Reading a predicted interface on peptide deformylase, one mutation at a time

The target is peptide deformylase from Bacillaceae, an enzyme that trims the formyl group from newly made bacterial proteins: MFSILTFPNPILFQKAIDVEHIYSVTPLLNEMKTFVENSPHVLGISLPQVGVSKRAFVARFTTGTEILINPNFYILDPTPNSLPSGEGCISLPGIIGIVPRYLIIRISYLSIFGERIFREMGGMDSIIFQHEFDHLEGILFTSKTLQAF
The binder is a 94-residue helical minibinder, which began as this sequence: DKAKKIAREVVEEFKDLGDDEDEKEFEKLLQRYAESKSGDSEEFLKDIKAFIKYVKEKAESDDVDERVKKRMKNGVIQYVEFLVRRAENRKKRS

In silico complex, binder last:
Amino acid sequence: MFSILTFPNPILFQKAIDVEHIYSVTPLLNEMKTFVENSPHVLGISLPQVGVSKRAFVARFTTGTEILINPNFYILDPTPNSLPSGEGCISLPGIIGIVPRYLIIRISYLSIFGERIFREMGGMDSIIFQHEFDHLEGILFTSKTLQAF
Amino acid sequence: DKAKKIAREVVEEFKDLGDDEDEKEFEKLLQRYAESKSGDSEEFLKDIKAFIKYVKEKAESDDVDERVKKRMKNGVIQYVEFLVRRAENRKKRS
Repeated sequence: MFSILTFPNPILFQKAIDVEHIYSVTPLLNEMKTFVENSPHVLGISLPQVGVSKRAFVARFTTGTEILINPNFYILDPTPNSLPSGEGCISLPGIIGIVPRYLIIRISYLSIFGERIFREMGGMDSIIFQHEFDHLEGILFTSKTLQAF
Repeated sequence: DKAKKIAREVVEEFKDLGDDEDEKEFEKLLQRYAESKSGDSEEFLKDIKAFIKYVKEKAESDDVDERVKKRMKNGVIQYVEFLVRRAENRKKRS
């Protein structure tokens, strides 16, 4: 059981530290994964958003809902790409904004079994990853939005 | 009028959060909103004032470092800007 932290909780603005012991966060990450799977309008949730300042999150990609531990990425195509309906965040209820994201990225992360995975991502998946990655940097989407609603 | 007075009180509450450039831009935003004569502007500005006070209390807690405090303060400006612009846009569309 976990509670979602909302703005202006200070943890949301911290740069998270690496997960050193995967098993210490696995039960919580599995709870978060179940939460996302049961919440059709939630596309991702990070450990900082549940009060744990460590570098992991859950994301709903087109291929399924994934747990990503110690993720990184680099830019393959920096062309601006935005969700047309805008991005929202469960930690900022009622706010939606248009955010430019990199079109194509190459990501790496650890699975809950400690396996390093590499993928290229574009479109919606790229947007979701970058949104959740920003939470690990202590960055909320409102600092990057061009227009809010 | 009452909305303009409350807007000035909000700016006073904000002074300890931002720097001088942020304060000037924030004041312009709040005065513009107060002048819009929205029926809810007085209550909305009171809510913003209370919110700023709450953020100041959170930012000054013992466990919050200075980089985090700065990010929280900048976040207040951005969040209030979005709320005000959303409130203005809803009035235009209705």

Everything reported here, structures and outcomes alike, comes from computer predictions, and none of it was measured in a laboratory.

The binder sits on a patch of the target built from several segments. One is the stretch from F7 to K15, with F7, P8, P10 and F13 supplying greasy and ring-shaped surface. Another is the loop around L92, G94 and I95. The third runs from E137 to the tail at F149, mixing small polar residues such as T142 and S143 with the aromatic F149. In the starting model, the binder covers this patch mostly with two helices. Helix 3 places F51, Y54 and V55 over F7 and P8. Helix 4 runs across the rest, with V68, R71 and M72 near P10 and F13, and Q78, Y79, F82 and R86 reaching toward I95, T142 and the tail. V64, in the loop between these helices, touches P10.

Each mutant below is compared with the parent sequence, meaning the best design up to that point. A mutation is carried forward only if it is predicted to improve on that parent.

The first mutant was R71N, in helix 4 of the binder. In simulations of the complex with the target, the R71N variant was predicted to bind less favorably than the parent sequence. R71 hydrogen-bonds through its side chain to the backbone of the target's F13 and E137, and also rests against F13. The model gave no trustworthy placement for the mutant, so N71's own contacts are unknown. Asparagine is shorter and uncharged, and probably cannot replace what arginine does here. R71 stayed.

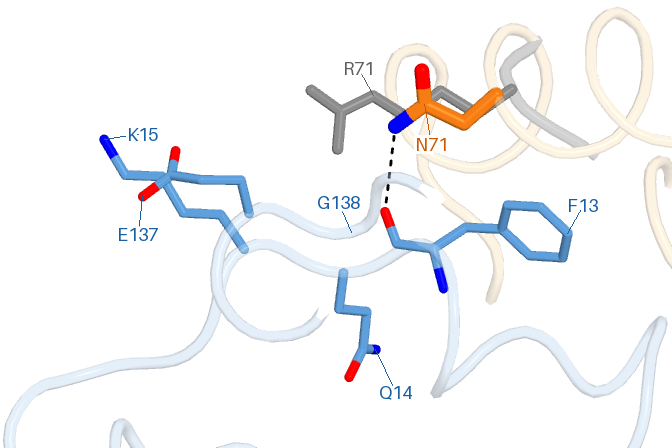
Close-up of R71N, with the old side chain in gray, the new one in orange and the target's F13, Q14, K15, E137 and G138 in blue. Here and below, any dashes link polar atoms that lie close in one sampled model; some don't hold up in repeat predictions, and the text doesn't count them.

Next came R90I, further along helix 4. For binding to the target, R90I was predicted to be inconsequential. Neither the arginine nor the isoleucine made a lasting contact with the target in these models, which fits a swap of charge for grease passing almost unnoticed. The parent sequence kept R90.

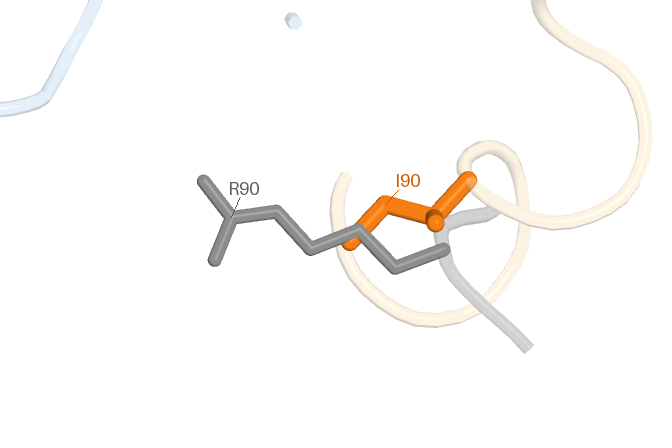
Close-up of R90I, where no target residue is close enough to be drawn.

F82I changed a residue in the middle of the helix 4 contact surface. Toward the target, the F82I variant was predicted to be the stronger binder, by a plain margin. F82 had touched the target's I95, T142, T145 and A148; I82 kept all of these except T145. The gain therefore did not come from more contacts. One possible reading is that the smaller, still greasy side chain fits this pocket of modest-sized residues more comfortably. I82 was carried forward.

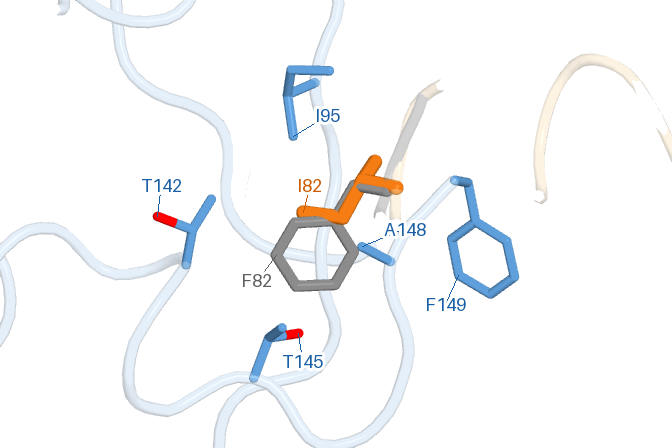
Close-up of F82I, with the target's I95, T142, T145, A148 and F149.

The next mutant, R71W, returned to the arginine near F13. Binding was evaluated computationally for R71W, which was predicted to hurt binding badly. The parent's R71 still held the backbone of the target's F13 and E137, while the tryptophan variant had no reliable modelled pose. Tryptophan is large and aromatic but carries no charge, so bulk beside F13 does not seem to make up for losing arginine. Together with R71N, this suggests that the site wants arginine's length and charge. R71 stayed again.

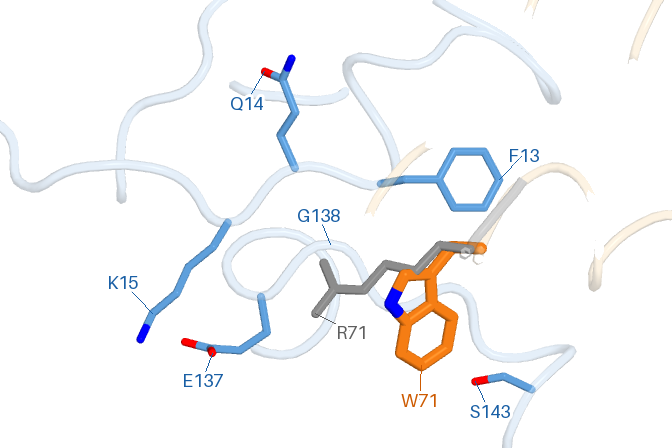
Close-up of R71W, laid onto the earlier design's pose, with the target's F13, Q14, K15, E137, G138 and S143.

V76R placed a long, charged side chain on helix 4 where there had been a small greasy one. In simulations of the complex, the V76R variant was predicted to bind far less favorably than the parent sequence. V76 made only marginal contact with the target's F7, so little direct contact was at stake. The mutant's placement was too uncertain to read, but a bulky charge beside an aromatic residue is a likely source of trouble. V76 was kept.

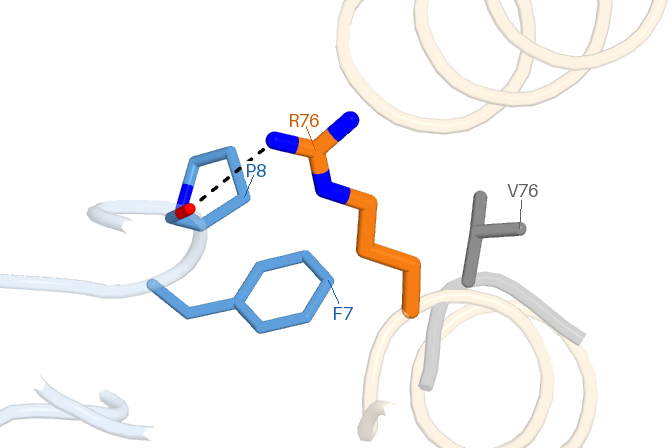
Close-up of V76R, with the target's F7 and P8.

F51Y was a seemingly gentle change in helix 3, adding one hydroxyl group to an aromatic ring. For binding to the target, F51Y was predicted to be harmful. In the parent, F51 lay against the target's F7. No dependable pose emerged for the tyrosine version, so the contacts cannot show what went wrong, and the two side chains are too alike for chemistry alone to settle it. The parent sequence kept F51.

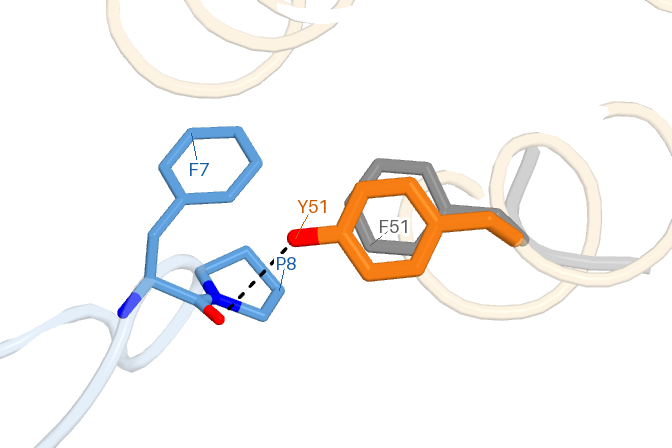
Close-up of F51Y, with the target's F7 and P8.

L83I, in helix 4, exchanged one greasy side chain for another of the same size. Toward the target, the L83I variant was predicted to be neither stronger nor weaker. Both leucine and isoleucine only grazed the target's I95, so a change this conservative at the margin of the interface had little to disturb. L83 remained in the parent sequence.

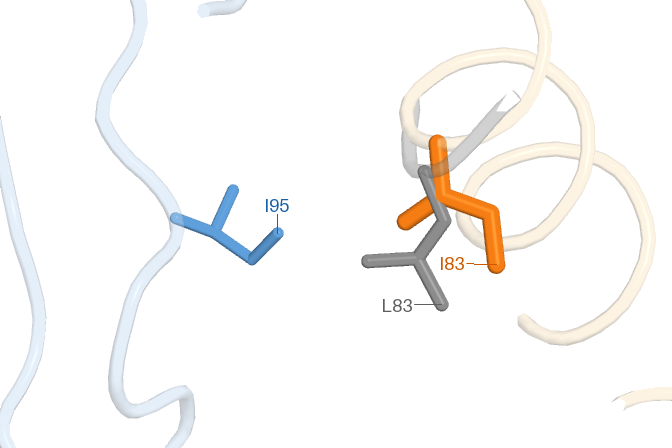
Close-up of L83I, with the target's I95.

I82S tested the newly accepted isoleucine by replacing it with a small polar residue. Binding was evaluated in the model for I82S, which was predicted to hurt binding. I82 had been resting on the target's I95, T142 and A148, and the serine version came without a pose firm enough to list contacts. Serine offers much less greasy surface, which probably matters next to I95 and A148. Alongside F82I, this points to a position that favors a greasy side chain of moderate size. I82 stayed.

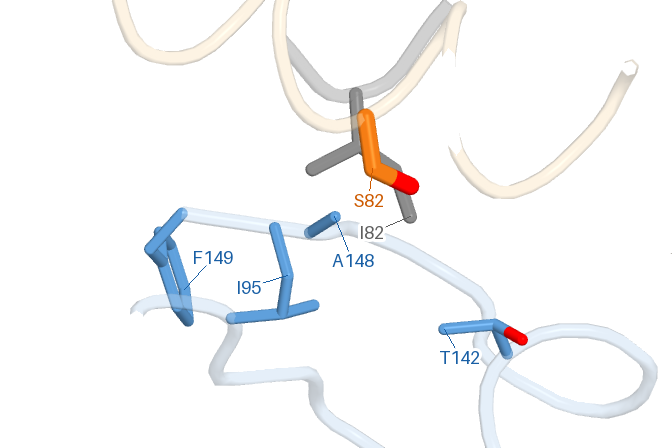
Close-up of I82S, with the target's I95, T142, A148 and F149.

Q78F put an aromatic ring on helix 4 in place of a polar side chain. In simulations of the complex, the Q78F variant was predicted to bind as favorably as the parent sequence. Q78 touched the target's S143, while F78 touched both T142 and S143. At the same time, the binder's I82 lost its own contact with T142, so one contact was roughly traded for another. That may be why the larger ring brought no net benefit. Q78 was retained.

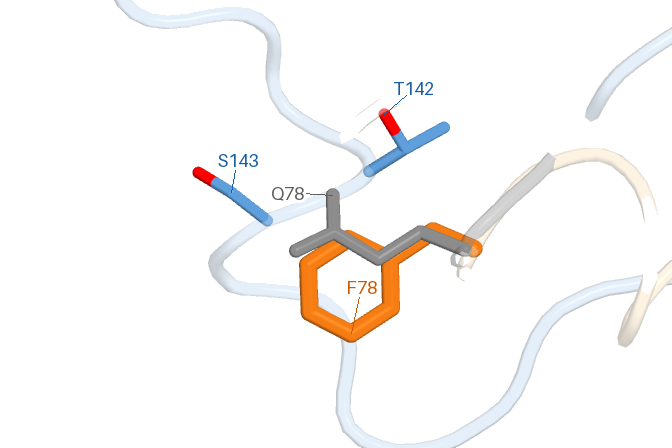
Close-up of Q78F, with the target's T142 and S143.

F51Q went back to the helix 3 position facing F7, this time with a polar, non-aromatic side chain. For binding to the target, F51Q was predicted to be beneficial, again by a plain margin. On paper this looks odd: F51 had touched F7, whereas Q51 made no lasting contact at all. The neighboring binder residue V55 did pick up F7, which may have offset the loss, but the contacts do not really explain an improvement. Polarity alone cannot be the answer either, since the more polar tyrosine was predicted to do worse here. Q51 was carried forward.

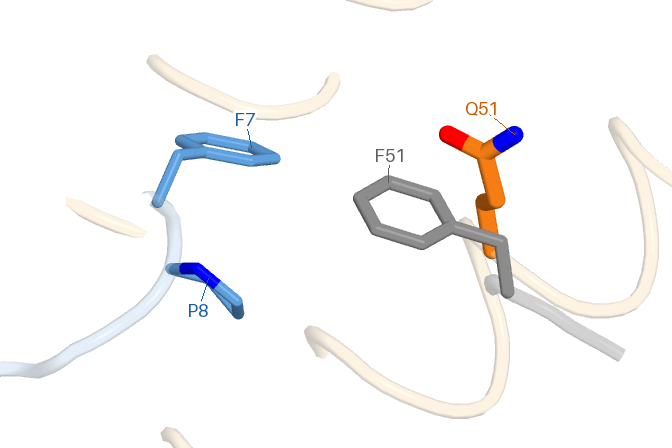
Close-up of F51Q, with the target's F7 and P8.

R86K kept the positive charge near the far end of helix 4 but changed the group that carries it. Toward the target, the R86K variant was predicted to be the weaker binder. In the parent, R86 hydrogen-bonded through its side chain to the backbone of the target's G94 and F149, and also lay against F149. K86 kept the G94 bond and the contact with F149 but lost the bond to the F149 backbone. Lysine has fewer hydrogen-bonding groups than arginine, so charge alone was probably not enough. R86 stayed.

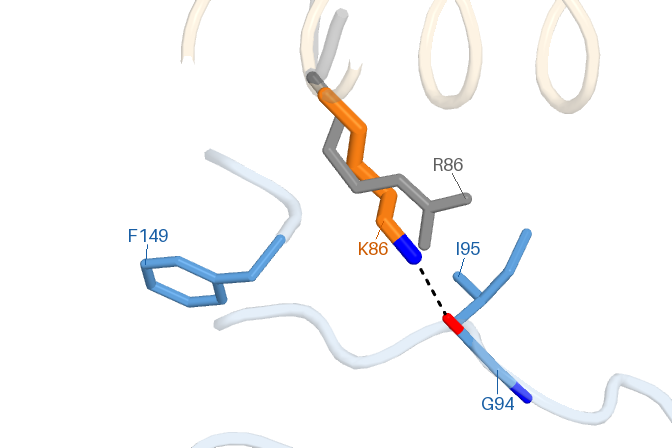
Close-up of R86K, with the target's G94, I95 and F149.

M72L altered a greasy residue of helix 4 that lies against the target's P10 and F13. Binding was evaluated computationally for M72L, which was predicted to hurt binding severely. The mutant had no well-defined pose, so its contacts cannot be compared. Leucine is greasy too, which suggests that side-chain shape matters here: methionine is long and unbranched, and leucine is not. The parent sequence kept M72.

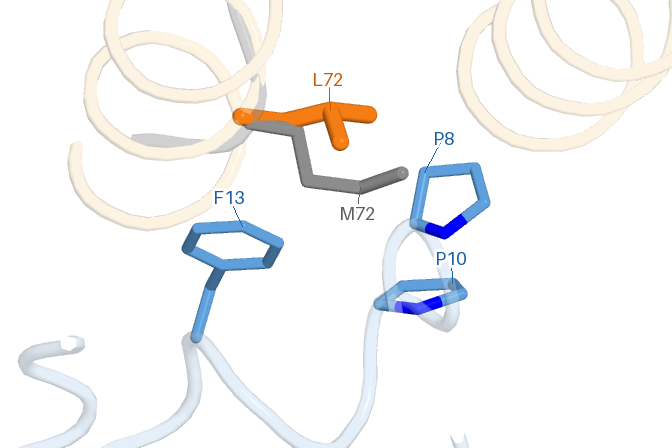
Close-up of M72L, with the target's P8, P10 and F13.

V68L made a small greasy side chain slightly larger, one helical turn before M72. In simulations of the complex, the V68L variant was predicted to bind less favorably than the parent sequence. V68 touched the target's P10, F13 and Q14; L68 kept F13 and Q14 but lost P10. Elsewhere, the binder's V55 let go of F7. The extra bulk may have shifted a closely fitted region, though that is only an inference. V68 was kept.

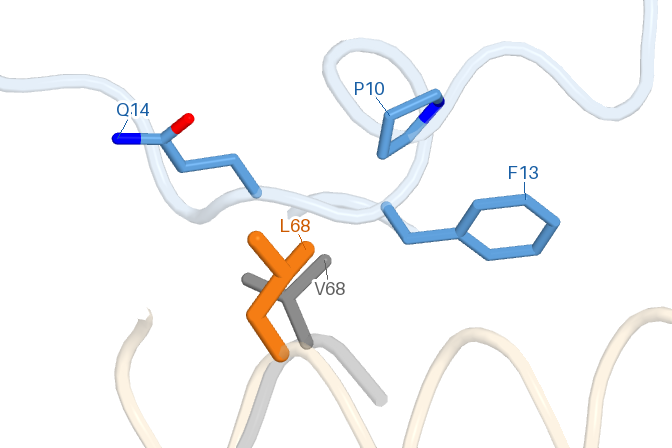
Close-up of V68L, with the target's P10, F13 and Q14.

M72I tried a different branched side chain at the methionine position. For binding to the target, M72I was predicted to be very harmful. I72 still touched both P10 and F13, just as M72 had. The losses were around it: the binder's Y54 left P8, V55 left F7 and V64 left P10, with only a new Q51 contact on P8 in return. The shorter, branched side chain probably supports the surrounding packing less well. M72 stayed.

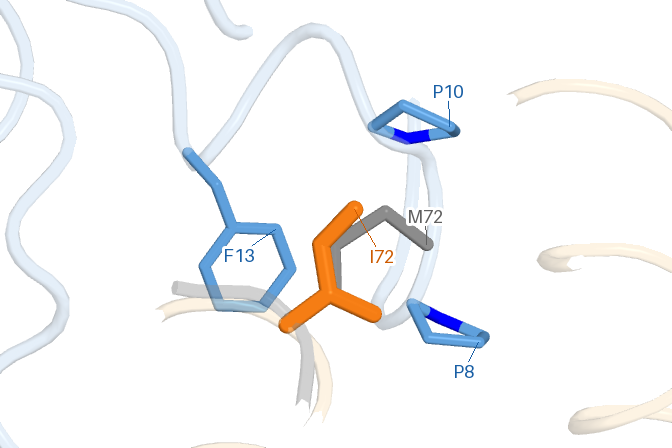
Close-up of M72I, with the target's P8, P10 and F13.

K58F replaced a charged residue of helix 3 with an aromatic one. Toward the target, the K58F variant was predicted to be much the weaker binder. K58 only brushed against the target's P8 and P10, and the phenylalanine version had no pose worth interpreting. Adding grease next to prolines might sound attractive, but a bulky ring may crowd this edge of the interface. The parent sequence kept K58.

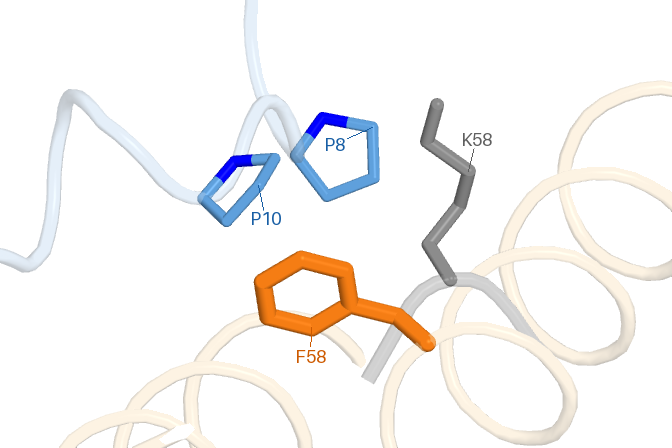
Close-up of K58F, with the target's P8 and P10.

R85M exchanged a charged side chain on helix 4 for a greasy, flexible one. Binding was evaluated in the model for R85M, which was predicted to help binding by a large margin. R85 had no lasting contact with the target, while M85 settled against Q147. Other binder residues shifted as well: Q51 now touched F7 and P8, and Y54 reached N9, while V55 lost F7, Y79 lost L92 and I82 lost A148. A likely contribution is that methionine can lie along the target's tail where arginine did not, but the wider rearrangement makes it hard to say how much that one contact matters. M85 was carried forward.

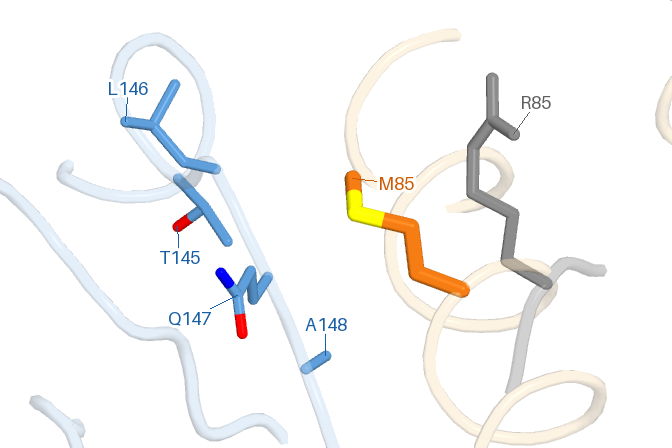
Close-up of R85M, with the target's T145, L146, Q147 and A148.

D20P introduced a proline into helix 2, away from the target. In simulations of the complex, the D20P variant was predicted to bind about as favorably as the parent sequence. Neither residue touched the target, which fits the flat result. Proline often disturbs helices, so this says nothing certain about how well the mutant would fold in practice. D20 was kept.

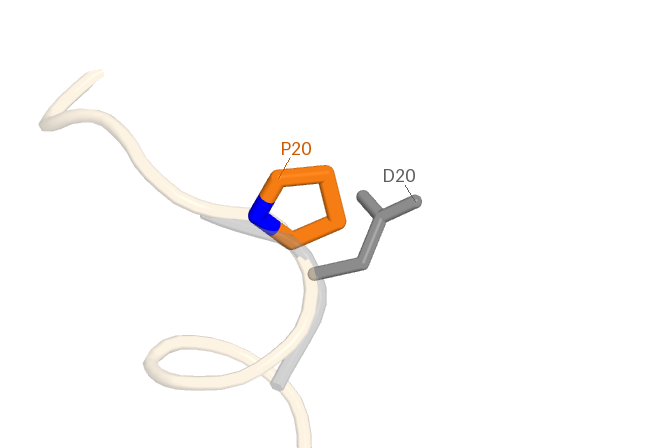
Close-up of D20P, where no target residue is close enough to be drawn.

M72V shortened the methionine position to a small branched side chain. For binding to the target, M72V was predicted to be very harmful. V72 still touched P10 and F13, but Y54 lost P8 and P10, and V68 lost F13. New contacts from Y79 to L92 and from M85 to A148 did not make up for this in the prediction. As with leucine and isoleucine, a greasy but branched replacement appears to be a poor substitute for methionine. M72 stayed.

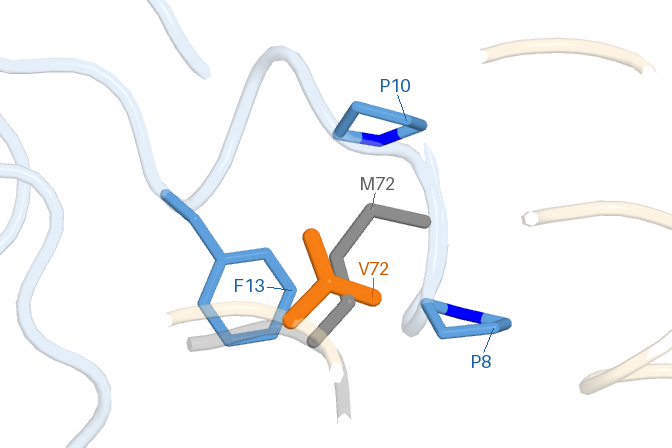
Close-up of M72V, with the target's P8, P10 and F13.

The best design overall is therefore the starting sequence with F51Q/F82I/R85M, predicted to bind far better than the start: DKAKKIAREVVEEFKDLGDDEDEKEFEKLLQRYAESKSGDSEEFLKDIKAQIKYVKEKAESDDVDERVKKRMKNGVIQYVEILVMRAENRKKRS

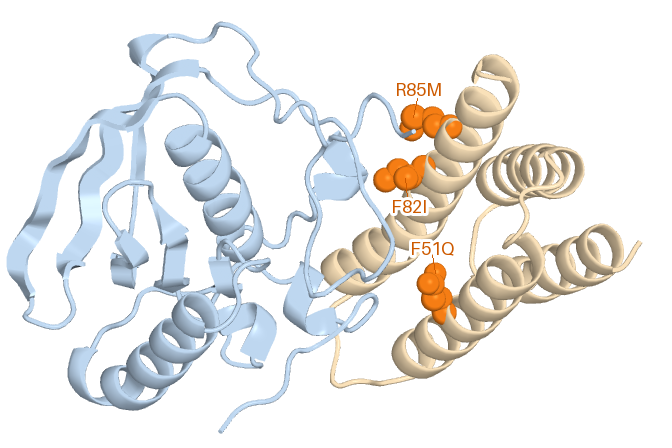
The whole final complex, with the target in pale blue, the binder in pale orange and the side chains that differ from the start as orange spheres.

What does this target want from a binder? Around P10 and F13, the predictions favor a close greasy fit anchored by a charge. M72 should stay methionine, since leucine, isoleucine and valine were all predicted to be far worse, even when the direct contacts survived. V68 is preferred over the larger leucine. R71, whose side chain hydrogen-bonds to the backbone of F13, E137 and G138 in the final model, should stay arginine, as neither a short polar residue nor a large aromatic one replaced it.

Around I95 and T142, position 82 favors a medium-sized greasy side chain: isoleucine was predicted to beat both phenylalanine and serine. Near the tail, methionine at position 85 is strongly preferred over arginine, while R86 should remain arginine, because lysine kept the charge but not the full set of hydrogen bonds. N89, R90 and R93 also meet F149 in the final model. Of these, only R90 was tested, and its neutral result came before it touched the target, so their value remains open.

Along F7 and P8, glutamine is favored at position 51 over phenylalanine and tyrosine, for reasons the contacts do not make clear. Large newcomers at the edges look risky, whether a charge at position 76 or an aromatic ring at position 58. Positions 20, 78 and 83 tolerated the one change tried at each, so they offer some freedom but no demonstrated gain. The broader lesson is that counting contacts is not enough: on this surface, the predictions favor side chains whose size and shape let their neighbors keep their places.